Lecture notes: stepwise mutation of a nanobody against a Roadblock/LAMTOR2 domain protein

The target is a Roadblock/LAMTOR2 domain-containing protein from Archaeoglobales.

Target sequence: MLSRIYQILSILDDPSLIFIGVFRIDGDPILVRCKDKIILLKIVDWLDGHIKASLDMIVAEELGEIGTKFKDLFVRLVPLSKTLVLVMIANEEMSLYKFEMDISSLRSALS

Starting nanobody, the first reference, with residues numbered sequentially along the chain: QVQLVESGGGLVQAGGSLRLSCAASGFTSSFNVMRWYRQAPGKEREWVAAIWNRGGSTYYADSVKGRFTISRDNAKNTVYLQMNSLKPEDTAVYYCNVLIIDIGEDSKSYWGQGTQVTVSA

Computed backbone of the complex, before any changes:
Amino acid sequence: MLSRIYQILSILDDPSLIFIGVFRIDGDPILVRCKDKIILLKIVDWLDGHIKASLDMIVAEELGEIGTKFKDLFVRLVPLSKTLVLVMIANEEMSLYKFEMDISSLRSALS
Amino acid sequence: QVQLVESGGGLVQAGGSLRLSCAASGFTSSFNVMRWYRQAPGKEREWVAAIWNRGGSTYYADSVKGRFTISRDNAKNTVYLQMNSLKPEDTAVYYCNVLIIDIGEDSKSYWGQGTQVTVSA
């Protein structure tokens, strides 16, 4: 499990992503990477306040993803499987959508 | 260096209670998640519960919801697992884990040595 999660983060290692993480669908963060200390503090506060509700909505409504904006940051939550969710955060919205083929491949490999 | 030391394990009859403790030291990260895992003989290690150091949000595996409670004392850097209504299937070595989030690198996970919990019928 953990080695597969490291592989996911390696595939999505891109300077345009300020934060990337793999969470359990129930909200437990398995592995995360963040490139900016000041932004990390803001992201942590947002995640702690909103991640549970967002993941509950994904499960309850069977959403393919959630996209939202927090201040000047863009956040994308993408289910990879029934138990894993990818969390991506960037300064520019289009940066979150550069990985569609990678996400599709990960979904196939994890299903 | 990061150190996690579990305590509070033991032998208890079914229906009984135990409280596990995990004292953590050797890190100063502004964000971490402390967790409990368990491993029964011949089985894979499974996640049990987690608590964030900020906001105190708690999460549980379905198999323990309503029976186990995770809590945290940030001043002592210690996490607890109150285990009630114990069943023989809760018999396992219980491990403390911390996920530490630092800037510019992948988060890192550290493990304690484990404490044995045995629930007799």

All structures and effects described here are computed, from a structure prediction model's view of the interface, and none has been confirmed by experiment.

1. Due to S57K + G104I, the interaction was predicted to be severely undermined, so the reference stayed. In the reference, binder Ser57 (CDR2) hydrogen-bonded to target Asp48, and binder Gly104 (CDR3) paired backbone to backbone with target Cys34. With both mutations, the model no longer settled on a reliable interface. The bulk of isoleucine at 104 may have disturbed the pairing, but the two effects cannot be separated here.

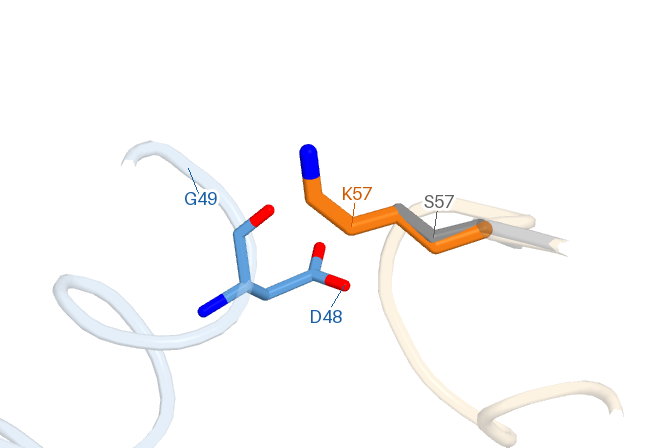
S57K, with the old side chain in gray, the new one in orange and target residues Asp48 and Gly49 in blue; the variant is laid onto the earlier design's pose. In every panel, a dashed line is a polar contact in that particular model; some don't hold up in repeat predictions, and the text doesn't count them.

2. If G104F + D106E were made, binding of this binder to the target would probably be badly compromised; the reference was kept. Gly104 was again the residue paired with target Cys34. Binder Asp106, also in CDR3, formed a salt bridge with target Arg33 and packed against target Tyr6. Neither contact could be read with confidence afterwards. Glutamate keeps the negative charge, so loss of charge cannot be the reason; the large ring at 104 or the longer acid at 106 may be.

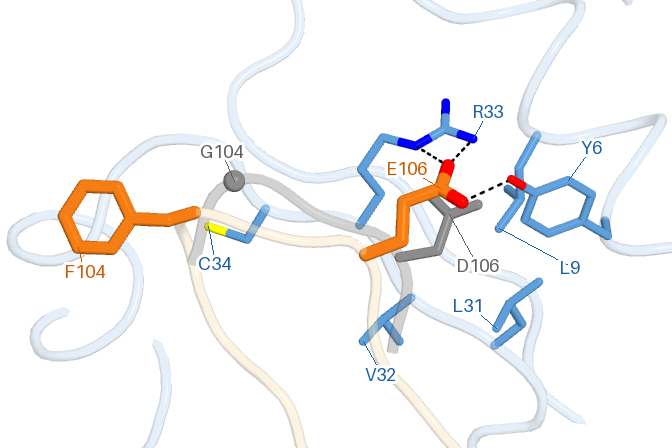
G104F and D106E, with target residues Tyr6, Leu9, Leu31, Val32, Arg33 and Cys34.

3. Quick pass on S107M: it seemed to hurt predicted binding greatly, and the reference was unchanged. Binder Ser107 (CDR3) met target Val32 in three ways: backbone-to-backbone pairing, a hydrogen bond from its side chain to the target backbone, and packing. The mutated interface was not modelled with confidence. Methionine has no hydroxyl to replace the side-chain hydrogen bond, which probably contributed to the drop.

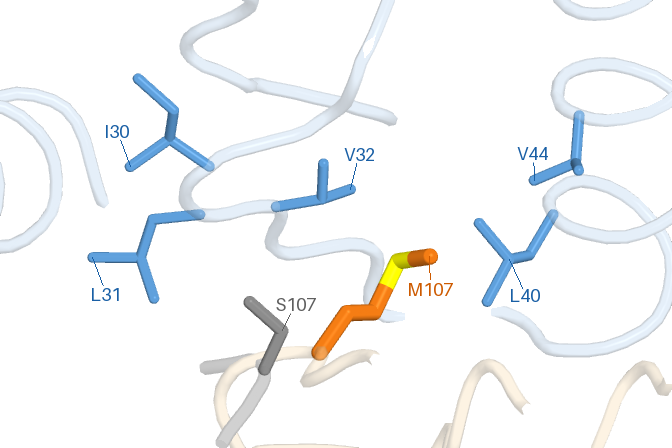
S107M, with target residues Ile30, Leu31, Val32, Leu40 and Val44.

4. Due to Y59I + L99N, the interaction was predicted to be heavily undermined, and the reference stood. Binder Tyr59 (CDR2) had lain against target Asp26, Gly27 and Lys52, while binder Leu99 (CDR3) had packed against target Pro29. No dependable set of contacts replaced these. Polar asparagine is probably a poorer partner for proline than leucine, though the loss of the tyrosine ring may matter as much.

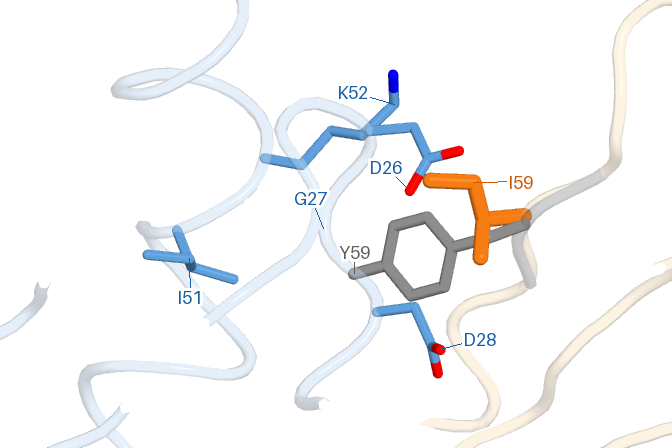
Y59I, laid onto the earlier design's pose, with target residues Asp26, Gly27, Asp28, Ile51 and Lys52.

5. If R35Y + I101P were made, predicted binding would probably be compromised by a wide margin; the reference remained. Binder Arg35 (CDR1) formed a salt bridge with target Asp28, and its side chain hydrogen-bonded to the backbone of target Pro29. Binder Ile101 (CDR3) packed against target Val32 and Leu40. The model lost confidence in the whole arrangement. Tyrosine has no positive charge to offer Asp28, a plausible part of the cost.

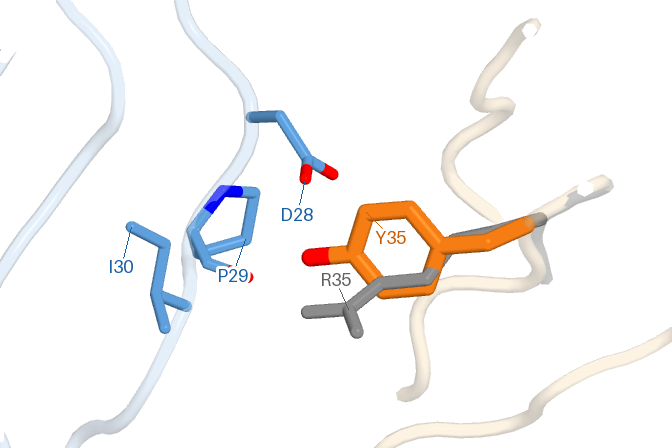
R35Y, laid onto the earlier design's pose, with target residues Asp28, Pro29 and Ile30.

6. Quick pass on V33L + D106V: the pair seemed to hurt predicted binding badly, and the reference was retained. Binder Val33 (CDR1) had packed against target Pro29, and Asp106 had been bridged to target Arg33. The new interface was too uncertain to interpret. Valine cannot form a salt bridge with arginine, so position 106 is a likely contributor, but the pair does not prove it.

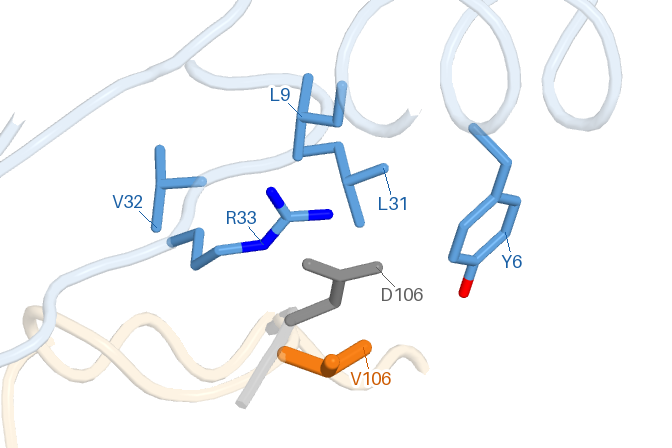
D106V, laid onto the earlier design's pose, with target residues Tyr6, Leu9, Leu31, Val32 and Arg33.

7. Due to R35I + E105Y, the interaction was predicted to be strongly undermined; the reference did not change. Arg35 was once more the partner of target Asp28 and Pro29, whereas binder Glu105 (CDR3) made only slight contact with target Val32 and Arg33. No trustworthy interface emerged. Isoleucine, like tyrosine before it, carries no charge to answer Asp28, which may explain part of the loss.

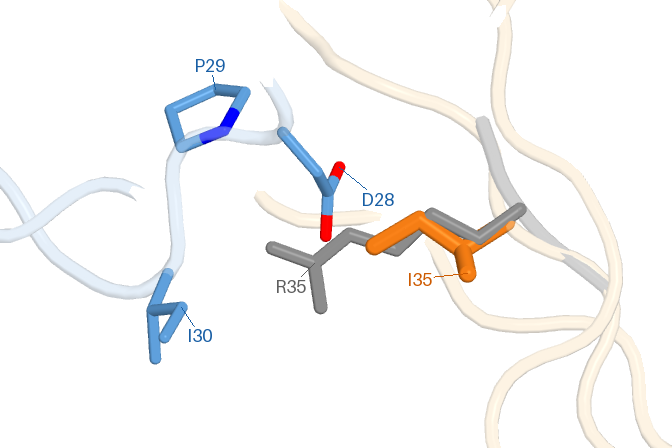
R35I, laid onto the earlier design's pose, with target residues Asp28, Pro29 and Ile30.

8. If G55R + I103Y were made, predicted binding would probably be greatly improved, and this pair became the new reference. Binder Gly55 (CDR2) had only grazed target Asp48; Arg55 packed against Asp48 and Gly49, and its backbone hydrogen-bonded to Asp48. In CDR3, Tyr103 kept the packing of Ile103 against target Asp36 and Lys37 but lost Leu40. The backbones of binder Arg54 and Ser57 also gained hydrogen bonds to Asp48. A positive side chain beside an acidic residue is a reasonable source of the gain, though the pair was not split.

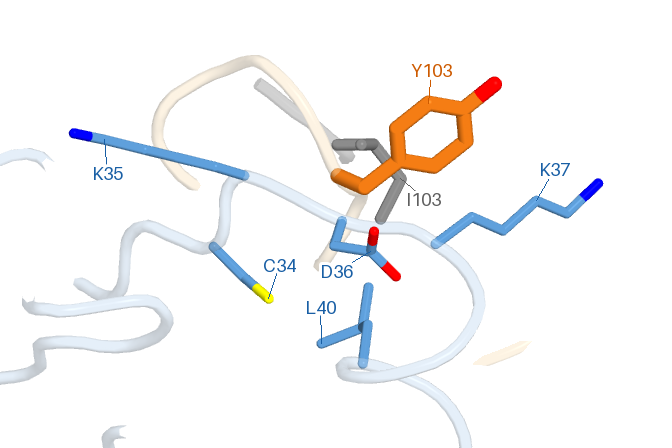
I103Y, with target residues Cys34, Lys35, Asp36, Lys37 and Leu40.

9. Quick pass on F31Y + S107A: it seemed to hurt predicted binding severely, and the step 8 design stayed the reference. Binder Phe31 (CDR1) had packed against target Leu40, Leu41 and Val44, and Ser107 had held target Val32. Neither site was placed reliably afterwards. Alanine, like methionine in step 3, lacks the serine hydroxyl; tyrosine adds a polar group among greasy target residues. Either could have contributed.

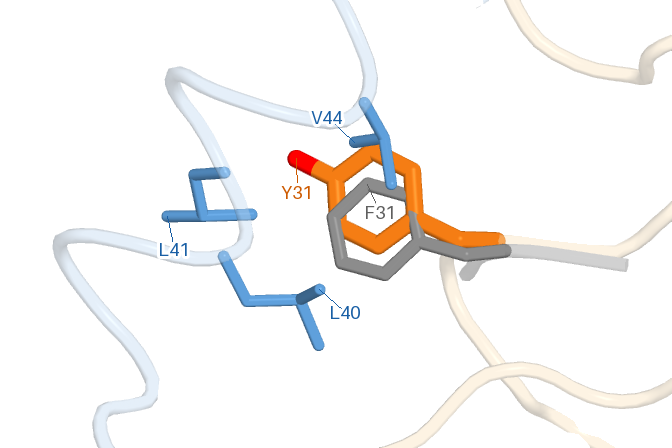
F31Y, with target residues Leu40, Leu41 and Val44.

10. Due to Y59R + I101F, the interaction was predicted to be undermined, clearly but less drastically than in step 9, and the reference was kept. Arg59 still packed against target Lys52 but lost Gly27. Phe101 kept target Val32, exchanged Leu40 for Pro29 and Val44, and so was not short of contacts. Binder Tyr37 gained a hydrogen bond to target Asp28, while binder Trp47 lost its packing against target Arg24. Placing arginine beside Lys52 sets two positive charges together, a possible reason for the decline.

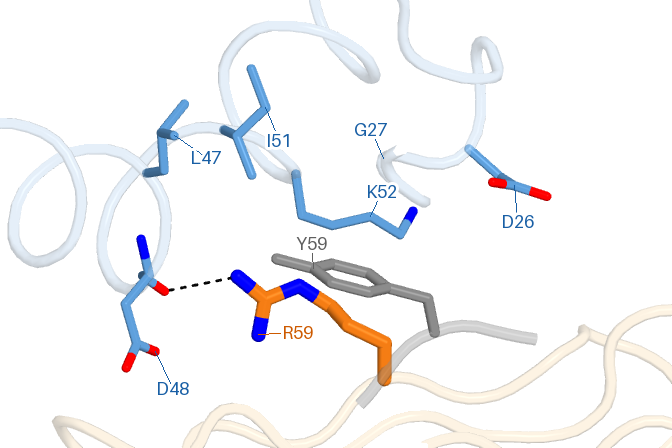
Y59R, with target residues Asp26, Gly27, Leu47, Asp48, Ile51 and Lys52.

11. If R35K were made, predicted binding would probably be improved, and the mutation was carried forward into a new reference. Lys35 retained every listed contact of Arg35: packing and a salt bridge with target Asp28, and the side-chain hydrogen bond to the backbone of Pro29. Binder Ala50 newly packed against Asp28, while binder Asp62 came near target Asp26, a pairing of like charges. The conserved positive charge fits the site, but these contacts do not clearly explain why lysine scored above arginine.

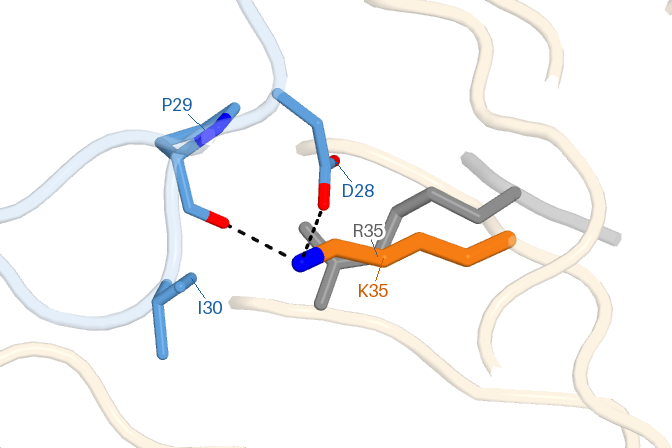
R35K, with target residues Asp28, Pro29 and Ile30.

12. Quick pass on K35Q + R55V: it seemed to hurt predicted binding by a large margin, and the step 11 design remained the reference. Gln35 made only marginal contact with target Asp28 and Pro29. Val55 kept its backbone hydrogen bond to target Asp48 and some packing there, but lost Asp45 and His50. Trp47 also lost contacts with Arg24 and Asp28. Both mutations removed a positive charge from beside target acids, the likeliest shared cause.

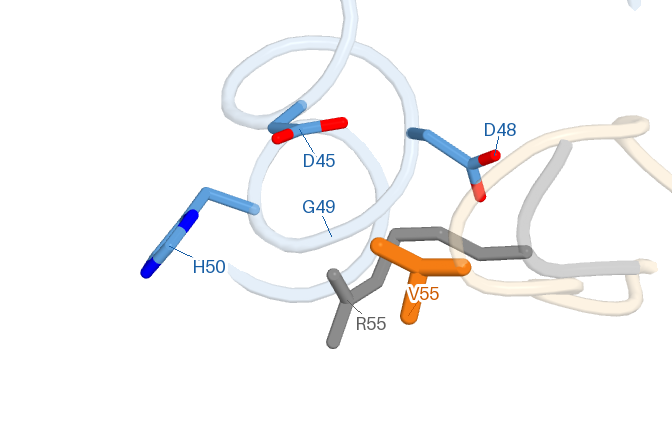
R55V, with target residues Asp45, Asp48, Gly49 and His50.

13. Due to W52I + Y103F, the interaction was predicted to be profoundly undermined; the reference held. Binder Trp52 (CDR2) had packed against target Pro29, Leu47 and Asp48, and Tyr103 against Asp36 and Lys37. The model gave no firm placement for the replacements. Isoleucine offers much less surface than tryptophan, while phenylalanine differs from tyrosine only by a hydroxyl, so the first change may weigh more, but this is not established.

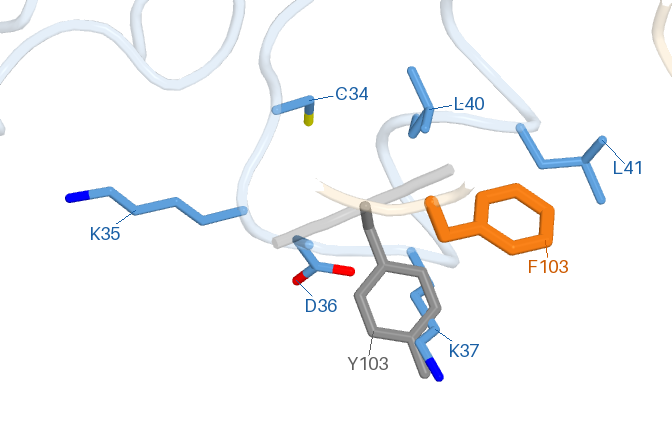
Y103F, with target residues Cys34, Lys35, Asp36, Lys37, Leu40 and Leu41.

14. If F31V + Y59L were made, predicted binding would probably be improved, and both mutations entered the new reference. Val31 kept target Val44 but gave up Leu40. Leu59 still packed against Gly27 and Lys52, with Asp28 in place of Asp26. Elsewhere, Ala50, Arg54 and Ile101 each lost a packing contact. Both new side chains suit nonpolar packing, yet the contact changes as a whole do not account for the gain.

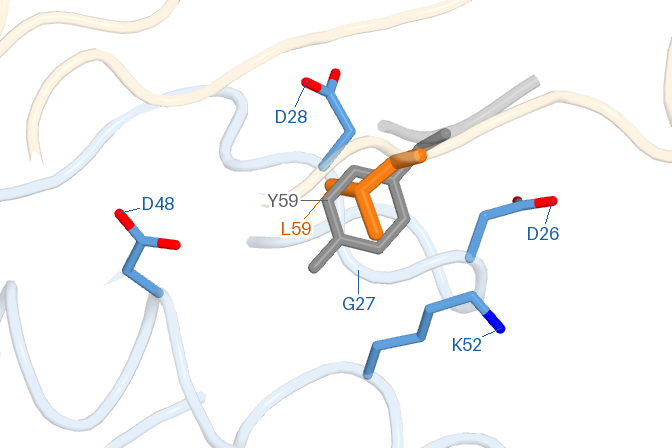
Y59L, with target residues Asp26, Gly27, Asp28, Asp48 and Lys52.

15. Quick pass on R54T + R55H: it seemed neutral for predicted binding, and the step 14 design stayed the reference. Thr54 lost the salt bridge of Arg54 with target Asp45 and its packing against Leu41, but gained a hydrogen bond to Asp48 and packing against Val44. His55 kept the Asp48 contacts and added a hydrogen bond to Asp45. New polar contacts with the same acids may have offset the lost charge.

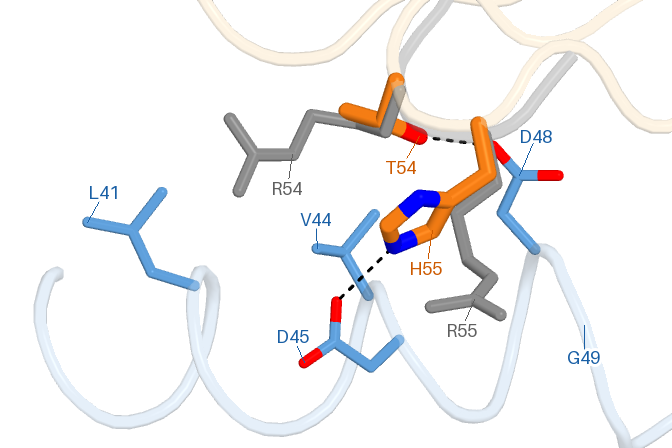
R54T and R55H, with target residues Leu41, Val44, Asp45, Asp48 and Gly49.

16. Due to T58I + G104F, the interaction was predicted to be very strongly undermined, and the reference was unaltered. Binder Thr58 (CDR2) had made only slight contact with target Lys52, whereas Gly104 still paired with target Cys34. The resulting interface could not be modelled dependably. The bulky ring at 104 is the more plausible problem, given how little Thr58 touched.

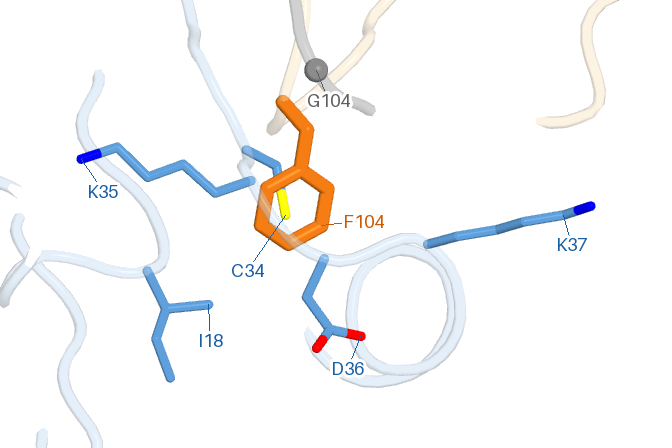
G104F, laid onto the earlier design's pose, with target residues Ile18, Cys34, Lys35, Asp36 and Lys37.

17. If W52K were made, predicted binding would probably be compromised, by a plain rather than a large margin; the reference was kept. Lys52 gained a salt bridge with target Asp48 but lost Trp52's packing against Pro29, Val44 and Leu47. Arg55 and Ser57 also lost hydrogen bonds with Asp48, despite small packing gains elsewhere. Here one mutation stood alone: the new charge apparently did not repay the lost aromatic surface.

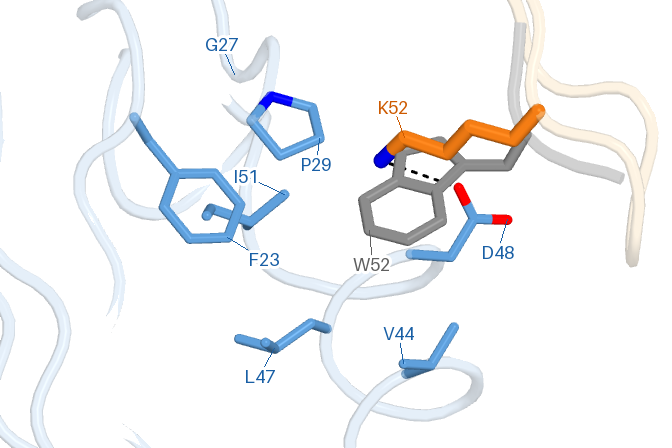
W52K, with target residues Phe23, Gly27, Pro29, Val44, Leu47, Asp48 and Ile51.

18. Quick pass on G104A: it seemed to hurt predicted binding greatly, and the reference stayed. Ala104 merely brushed target Cys34, and the backbone pairing was gone. Trp52 lost its packing against Leu47, and Ser107 its packing against Val32. With no other mutation present, the drop belongs to position 104, where even a methyl group was apparently too much.

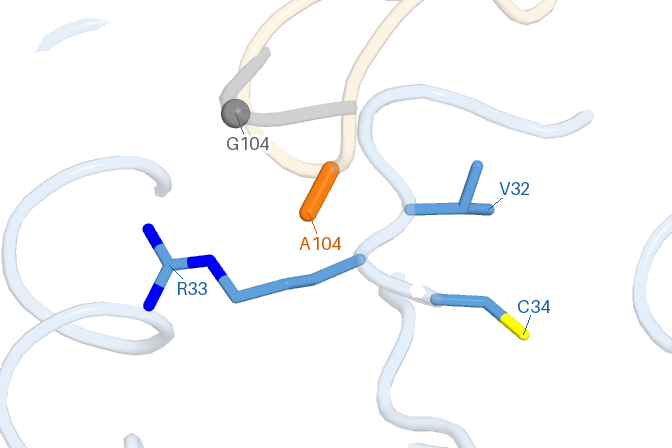
G104A, with the old binder laid onto the new pose and target residues Val32, Arg33 and Cys34.

19. Due to D102R + S107I, the interaction was predicted to be drastically undermined, so the reference was not replaced. Binder Asp102 (CDR3) had touched target Cys34 and Leu40 only lightly, while Ser107 kept its full set of contacts with Val32. No confident interface followed. Isoleucine cannot supply the serine hydroxyl, a likely factor, though the charge reversal at 102 was not tested separately.

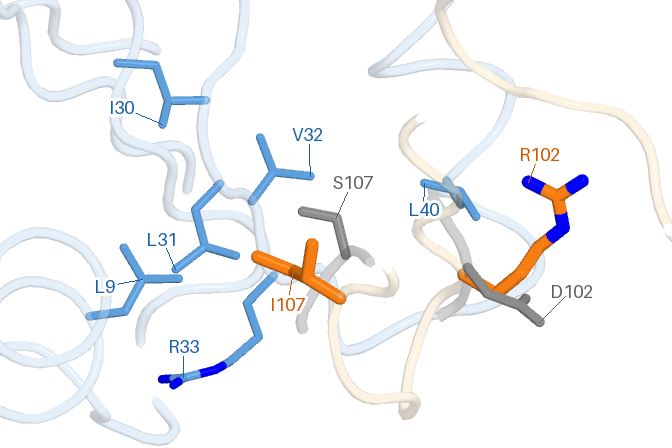
D102R and S107I, laid onto the earlier design's pose, with target residues Leu9, Ile30, Leu31, Val32, Arg33 and Leu40.

The best design overall was the step 14 reference, predicted to be far better than the start. It carries F31V, R35K, G55R, Y59L and I103Y.

Final sequence: QVQLVESGGGLVQAGGSLRLSCAASGFTSSVNVMKWYRQAPGKEREWVAAIWNRRGSTLYADSVKGRFTISRDNAKNTVYLQMNSLKPEDTAVYYCNVLIIDYGEDSKSYWGQGTQVTVSA

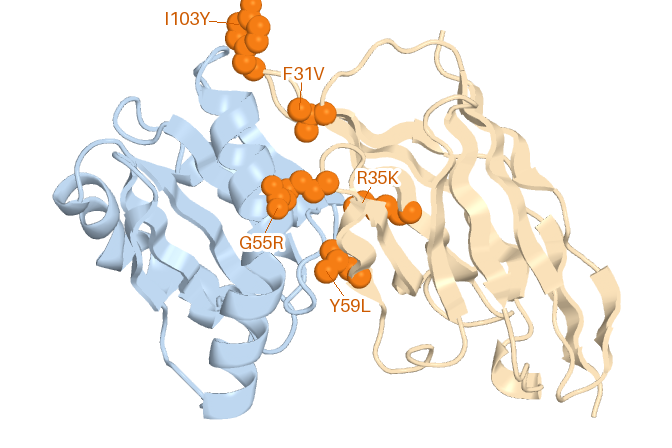
The whole final complex, with the target in pale blue, the binder in pale orange and the side chains that differ from the start as orange spheres.

What this target wants from a binder, as far as the predictions go, begins with the CDR3 strand contact. They favor glycine at 104, facing target Cys34: alanine alone was costly, and every pair with a larger residue there also fell. They favor serine at 107, whose backbone and hydroxyl both engage Val32; methionine alone failed, as did pairs containing alanine or isoleucine.

Position 35 favors a positive side chain for target Asp28, with lysine ahead of arginine. Uncharged replacements all did badly, though always alongside another mutation. Position 52 favors tryptophan against Pro29, Val44 and Leu47, and lysine was a poor exchange. Around Asp45 and Asp48, arginines at 54 and 55 work well, but threonine and histidine together did about equally well, so polar partners can suffice.

Other lessons are tentative because the mutations came in pairs. Leucine at 59 and valine at 31 were favored together, as were arginine at 55 and tyrosine at 103. An acid at 106 suits Arg33, and nonpolar residues at 99 and 101 suit Pro29 and Val32. The predictions advise against bulk at 104, loss of the hydroxyl at 107, and loss of positive charge at 35.